# Mutating a minibinder against an ankyrin repeat protein

The target is an ankyrin repeat domain-containing protein from Actinomycetes.

Target sequence: MSSVGWQLEVDWPGVIEAGLLRESHVDNINRLADVAKVGNWEAVFRLLDRERFLSANQWRIAGDSWFTPLHQAVWLGASSEVVDELIRRGAWRSLRNAEGDRPIDIALKRNHQHLADALTVRDLSDNEFAKVCCMGQVPI

Starting binder sequence: MTYKEFFEEMYKFQKEMKEKYIKENGELDYDDFYLLLKELNVFMYNKWDEGYSPEEAFKEYKSQ

The two are predicted to dock like this:
């Protein structure tokens, strides 16, 4: 895939001040958060497909909870198919929300055991922060 | 320090980076700066995981 290198290198936006982003990008990020909060996964996937700069790892700009769509899906107890599709679309299992919880931590707290297998970080291929760091340290 | 407390410090570092960027480039290119911010956030996460304070981590970032 010709553009994969850019996306693989850094695909977590992190904490970002609203004034540092295009207004249209802020609007799309917040729309993604809105539809994820209500569990409208079709709208989530449609937005991710349509908006090239939109990341599956974003949360509401200036929000207090730092819930990505994956955190939100797990909180709501969404189906494993939804969770698997979010991960396939680039959602990171290693991301922490504002309380420091990864999606797996939320699943355990809320007793959503049907999601545990999909959310477990088992090796380096599942630890997205380690993968990005290693790529940045090895110039080609 | 909690994860939230650590990452709430990012706003002041981003303002510092924005000021430096504009001084060096004349204006803010949002797409380019967005990539820089993403790289900073990943760097800072790894330093938080290693037990750094936000200030120590950002100092290390700037020294690269």
């Amino acid at each position: 895939m010709s553009s994969v290198g850019w996306q693989l290198e850094v695909d977590w936006p992190g904490v970002i001040e609203a004034g540092l982003l295009r207004e249209s990008h802020v609007d799309n990020i917040n729309r993604l958060a809105d539809v994820a909060k209500v569990g409208n996964w079709e709208a989530v996937f449609r937005l991710l497909d349509r908006e090239r700069f939109l990341s599956a790892n974003q949360w509401r700009i200036a929000g207090d909870s730092w819930f990505t769509p994956l955190h939100q899906a797990v909180w709501l107890g969404a189906s494993s198919e939804v969770v698997d599709e979010l991960i396939r679309r680039g959602a990171w299992r290693s991301l922490r929300n504002a309380e420091g919880d990864r999606p797996i931590d939320i699943a355990l707290k809320r007793n959503h055991q049907h999601l545990a297998d999909a959310l477990t970080v088992r090796d380096l291929s599942d630890n997205e922060f380690a993968k990005v760091c290693c790529m940045g340290q090895v110039p080609i | 320090m909690t994860y939230k407390e650590f990452f709430e410090e990012m706003y002041k570092f981003q303002k510092e980076m924005k000021e430096k960027y504009i001084k060096e480039n004349g204006e803010l290119d949002y797409d380019d700066f967005y990539l820089l911010l993403k790289e900073l956030n990943v760097f800072m996460y790894n330093k938080w995981d290693e037990g750094y304070s936000p200030e120590e981590a950002f100092k290390e970032y700037k020294s690269q």

All structures and binding outcomes here are predictions from modeling, not measurements.

## M10→F/K38→Y/E39→L

Problem: The starting binder is the first reference. Its M10 touches target V15, and E39 grazes target V10. K38 lies against target V10, W12 and P13 and hydrogen-bonds to the V10 backbone. How does M10→F/K38→Y/E39→L compare?

Solution: Predicted affinity decreases, so the reference stays. F10 keeps target V15 and L39 reaches target W6, but Y38 loses the backbone bond and target P13. A rigid ring may fit this loop less well than flexible lysine.

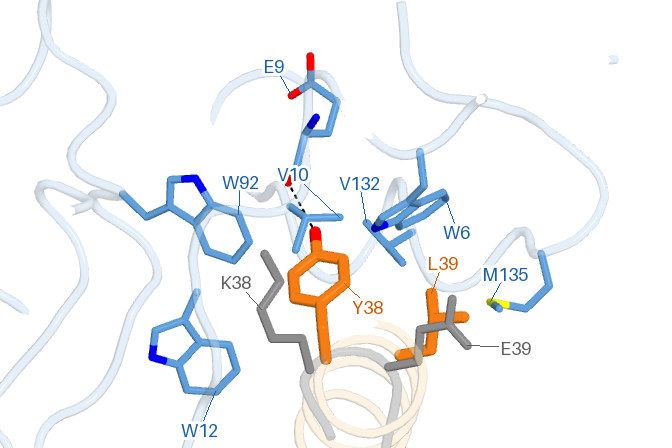
K38→Y and E39→L near target W6, V10 and W12, with old side chains gray, new ones orange and target residues blue. Throughout, dashed lines are the polar contacts of just the one model drawn; some don't hold up in repeat predictions, and the text doesn't count them.

## Y3→R/F33→L

Problem: In the binder's first helix, Y3 rests on target W66, R96, N97 and G100. In its second, F33 touches target L20. What does Y3→R/F33→L do?

Solution: The pair is predicted to be harmful. R3 hydrogen-bonds to the backbone of target R96 and N97 but leaves G100, while L33 hardly reaches target L20. The new bonds probably cannot repay the lost packing.

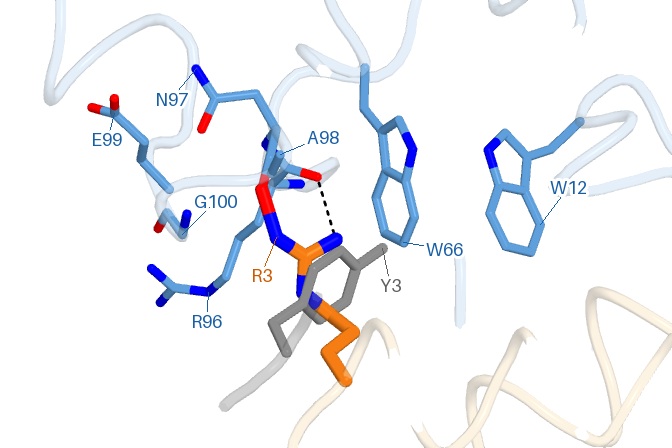
Y3→R beside target W66, R96, N97 and G100.

## Q14→N/E39→M

Problem: Binder Q14 hydrogen-bonds to the backbone of target V15 and E17 and touches L20, while binder E39 only brushes target V10. How does Q14→N/E39→M fare?

Solution: This variant is a better predicted binder and becomes the reference. N14 keeps the bond to target V15 and the L20 contact, and M39 has no steady partner. Binder Y11 gains target I16, and binder Y30 bonds to target H25. The shorter amide may let its neighbors settle, though neither mutation is tested alone.

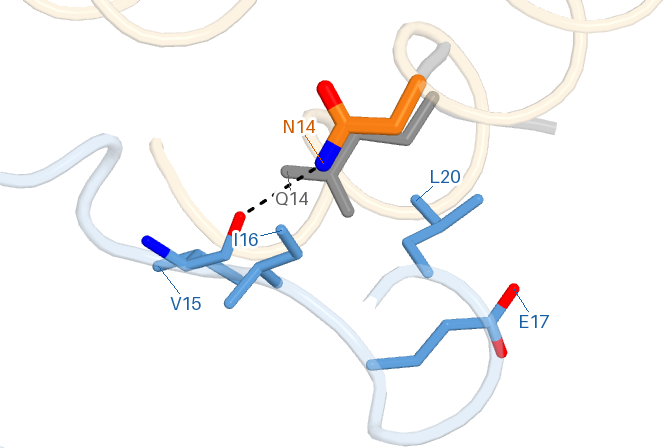
Q14→N with target V15, I16, E17 and L20.

## Y11→F/M39→G

Problem: Binder Y11 covers target V15, I16 and E17, whereas binder M39 makes no lasting contact. What follows from Y11→F/M39→G?

Solution: Predicted affinity decreases. F11 lets go of target I16, and binder Y30 loses target H25. G39 has no partner either, but glycine may loosen the second helix.

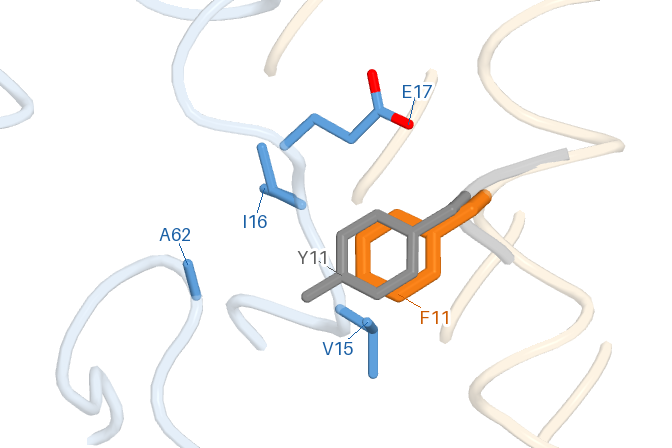
Y11→F next to target V15, I16 and E17.

## Y30→K/L35→Y

Problem: Binder Y30 sits against target L21, R22 and H25, hydrogen-bonding to H25. Binder L35 has no steady target contact. What is the effect of Y30→K/L35→Y?

Solution: The pair is predicted to be harmless but brings no clear gain, so the reference stays. K30 touches target L20 and L21 and bonds to the G19 and L21 backbone, perhaps offsetting the ring's lost contacts. Y35 remains unengaged.

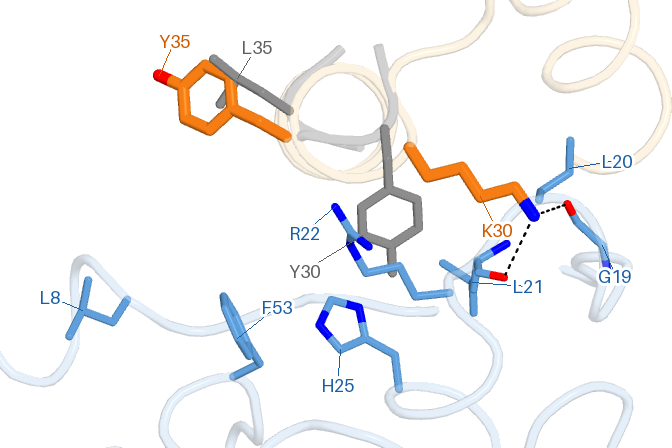
Y30→K and L35→Y with target G19, L20, L21, R22 and H25.

## E8→Y/Y45→H/N46→R

Problem: Binder E8 touches target W66. Binder Y45 meets target R96 and F129, hydrogen-bonding to R96, and binder N46 grazes target F129 and C133. How does E8→Y/Y45→H/N46→R compare?

Solution: Predicted affinity decreases sharply, and the model cannot place the binder reliably. Shrinking ring 45 or adding positive charge near target R96 might contribute, but there are no dependable contacts to check.

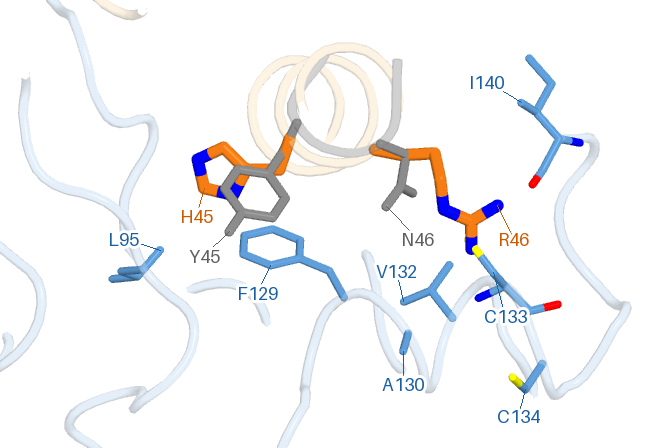
Y45→H and N46→R near target L95, F129 and C133, with the variant overlaid on the reference pose.

## Y3→W/K4→R/Y30→F

Problem: Binder Y3 spans target W66, R96, N97 and G100. Binder K4 touches target D64, W66 and A98 and bonds to the D64 backbone. Binder Y30 meets target L21 and R22 and bonds to H25. What does Y3→W/K4→R/Y30→F do?

Solution: The result is a poorer predicted binder. W3 bonds to the target N97 backbone but leaves W66, and R4 loses target A98. F30 packs more widely, yet has no hydroxyl to bond with target H25. Any of these losses could matter.

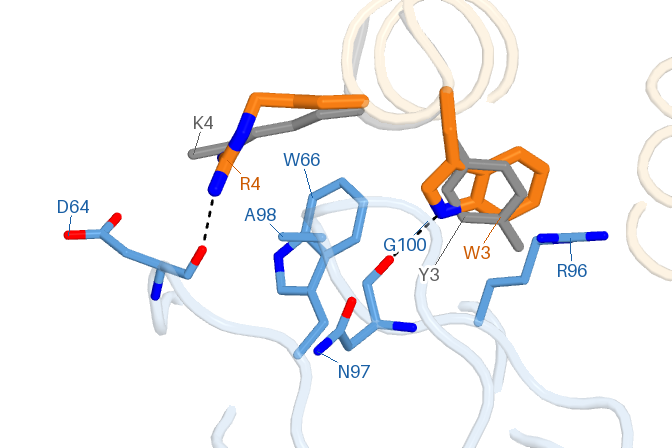
Y3→W and K4→R among target D64, W66, R96, N97 and A98.

## Y3→W/Q64→W

Problem: Binder Y3 lies between target W66 and the R96–G100 stretch, while the binder's terminal Q64 skims target P139 and I140. What happens with Y3→W/Q64→W?

Solution: The pair is predicted to be very harmful. The binder shifts, W3 loses target W66 and R96, and W64 finds no steady partner. Tryptophan may be too bulky at position 3, although the terminal mutation could share the cost.

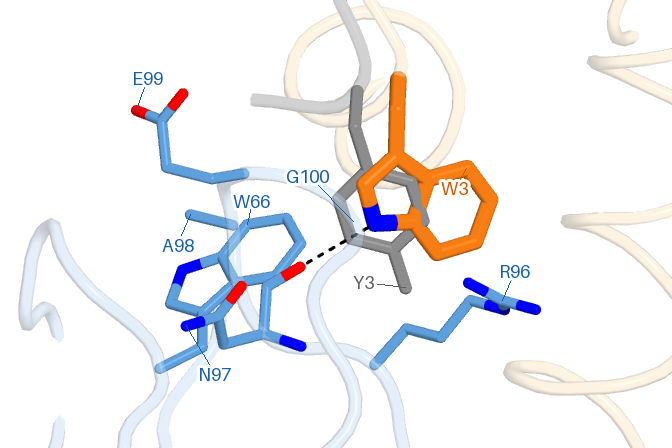
Y3→W with target W66, R96, N97, A98 and G100.

## N14→R/M39→G/K47→L

Problem: Binder N14 bonds to the target V15 backbone and touches L20. Binder M39 has no stable partner, and binder K47 barely reaches target I140. How does N14→R/M39→G/K47→L fare?

Solution: Predicted affinity decreases greatly. R14 keeps the backbone bond and forms a salt bridge with target E17, but binder Y11 loses target V15 and I16. Long arginine may crowd its neighbor. Neither G39 nor L47 engages the target, and they may weaken the binder's fold.

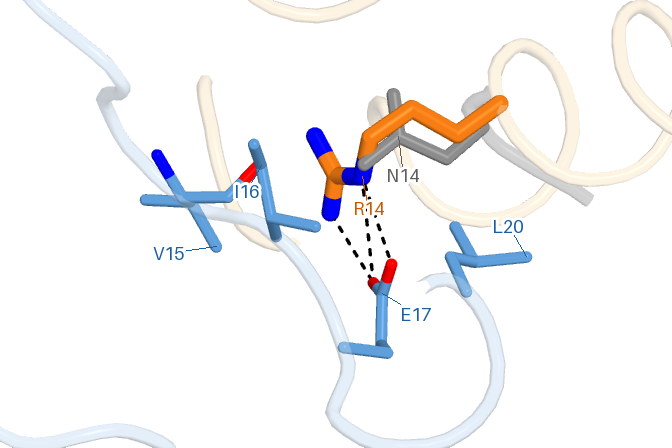
N14→R beside target V15, E17 and L20.

## Y11→A/Y34→F

Problem: Binder Y11 lies along target V15, I16 and E17, and binder Y34 meets target P13 and L21. What is expected of Y11→A/Y34→F?

Solution: This is a poorer predicted binder. A11 retains only target V15, while F34 adds target I16 and F53. The binder moves and its K4 loses the bond to target D64, so repositioning may outweigh the extra packing.

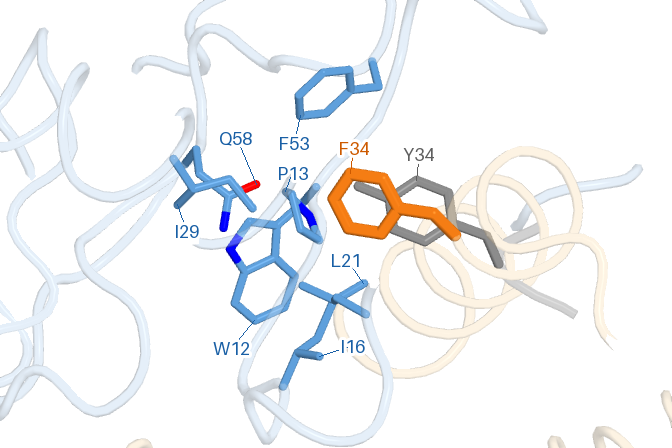
Y34→F among target P13, I16, L21 and F53.

## N14→Y/N41→S

Problem: Binder N14 contacts target L20 and bonds to the V15 backbone, and binder N41 rests on target G14. How does N14→Y/N41→S compare?

Solution: The mutations are predicted to be harmful together. Y14 keeps its bond and adds packing on target V15 and I16. S41 touches target W12 and bonds to the P13 backbone. Binder M10 loses target V15, but the contacts do not clearly explain the decline.

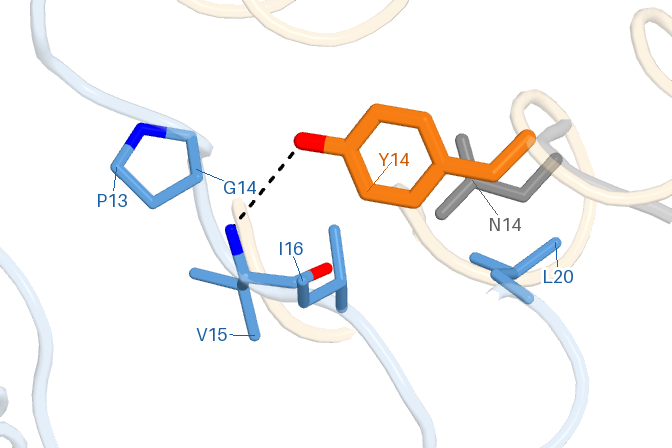
N14→Y with target V15, I16 and L20.

## K47→I/Q64→I

Problem: Binder K47 grazes target I140, and binder Q64 grazes target P139 and I140. What does K47→I/Q64→I do?

Solution: Predicted affinity decreases steeply, and no reliable binding pose emerges. Such faint original contacts cannot explain this. These polar residues may instead help the binder hold its shape.

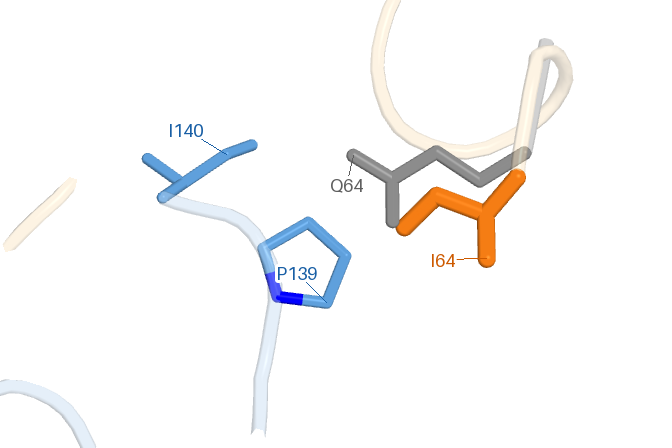
Q64→I near target P139 and I140, with the variant overlaid on the reference pose.

## N14→T/Y30→F/Y45→L

Problem: Binder N14, Y30 and Y45 hydrogen-bond to target V15, H25 and R96, respectively, and pack around target L20, L21 and F129. What follows from N14→T/Y30→F/Y45→L?

Solution: The variant is a poorer predicted binder. Each of those bonds disappears, and T14 scarcely touches target L20. F30 gains target L20 and L45 gains target W12 and L95, but this nonpolar packing apparently fails to compensate.

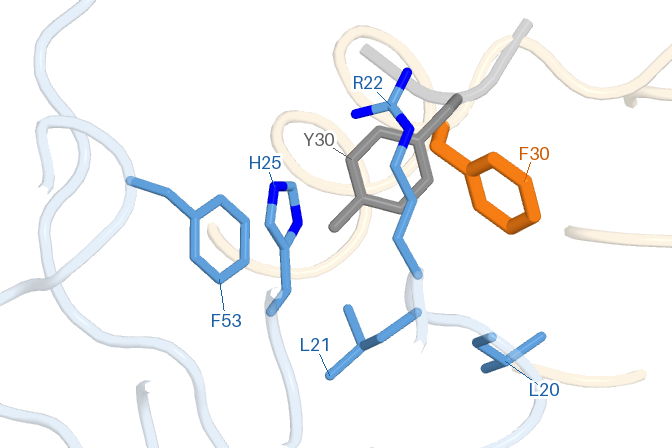
Y30→F beside target L20, L21, R22 and H25.

## L37→D/K47→I

Problem: Binder L37 packs against target I16, while binder K47 only brushes target I140. How does L37→D/K47→I fare?

Solution: The pair is predicted to be severely harmful, leaving the binder's placement uncertain. Burying a charge against target I16 is probably costly. However, the other variants replacing K47 also fall sharply, so aspartate cannot take sole blame.

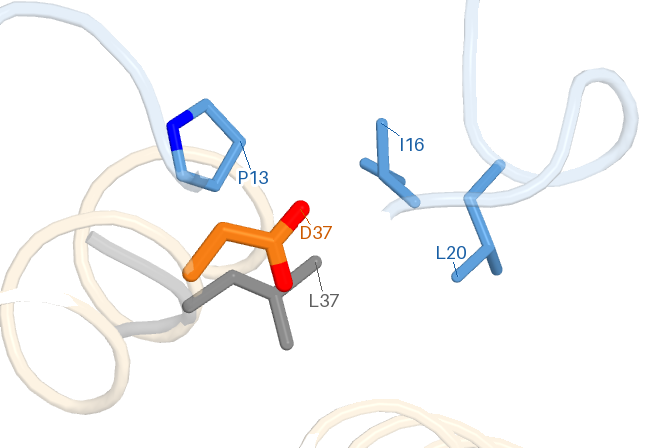
L37→D near target P13, I16 and L20, with the variant overlaid on the reference pose.

## Y11→P/Y34→I/V42→L

Problem: Binder Y11 covers target V15, I16 and E17, binder Y34 touches target P13 and L21, and binder V42 meets target F129. What is the effect of Y11→P/Y34→I/V42→L?

Solution: Predicted affinity increases, making this the new reference. P11 keeps only target E17 and I34 only target L21, but L42 reaches target P13 and W92 as well as F129. Binder N14 gains a bond to target E17, and binder L35 meets target V10. Leucine may fill a hydrophobic hollow better, though its contribution is not isolated. Proline usually disrupts helices, so its presence is no general recommendation.

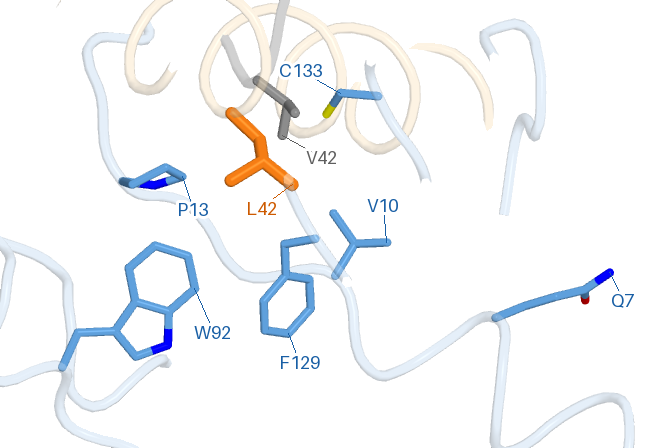
V42→L among target P13, W92 and F129.

## Y30→K/L42→I/N46→P

Problem: Binder Y30 touches target L21 and bonds to H25 and the R22 backbone. Binder L42 contacts target P13, W92 and F129, and binder N46 skims target F129. What happens with Y30→K/L42→I/N46→P?

Solution: This is a much poorer predicted binder, and its pose shifts. K30 moves to target G19 and L20, I42 touches only target V10, and P46 has no steady partner. Because Y30→K is tolerated in an earlier variant, suspicion falls on isoleucine's different branching or on proline distorting the second helix.

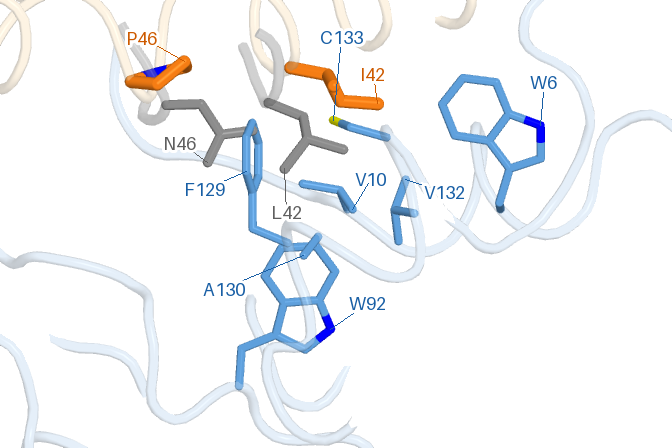
L42→I and N46→P near target V10, W92 and F129.

## What the target wants from a binder

The best design carries Y11→P/Q14→N/Y34→I/E39→M/V42→L. It is a far better predicted binder than the start, with a confidently modeled interface.

Final binder sequence: MTYKEFFEEMPKFNKEMKEKYIKENGELDYDDFILLLKMLNLFMYNKWDEGYSPEEAFKEYKSQ

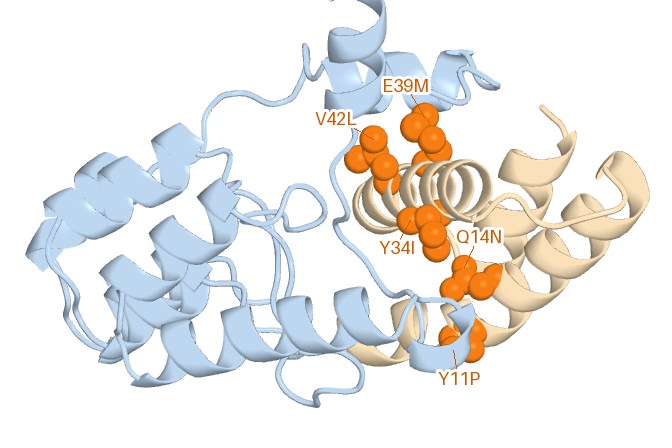
The final complex, with the target pale blue, the binder pale orange and side chains that differ from the start as orange spheres.

On the binder's first helix, the predictions favor tyrosine at 3 between target W66 and R96, lysine at 4 bonding to the target D64 backbone, and a short amide at 14 bonding to target V15 and E17. Binder F7, never mutated, packs on target V15 and W66.

On the second helix, they favor hydrophobic side chains at 33, 34 and 37 against target L20, L21 and I16, and leucine at 42 against target P13, W92 and F129. Binder K38 and N41 line the target's V10–V15 loop. Tyrosines at 30 and 45 offer hydrogen bonds to target H25 and the S94 backbone, though lysine can serve at 30 in one setting.

The predictions disfavor variants with tryptophan or arginine at binder position 3, bulky residues at 14, charge at 37, glycine at 39, proline at 46, or hydrophobic replacements for K47 and Q64. Every variant combines mutations, so each single-position preference remains an inference.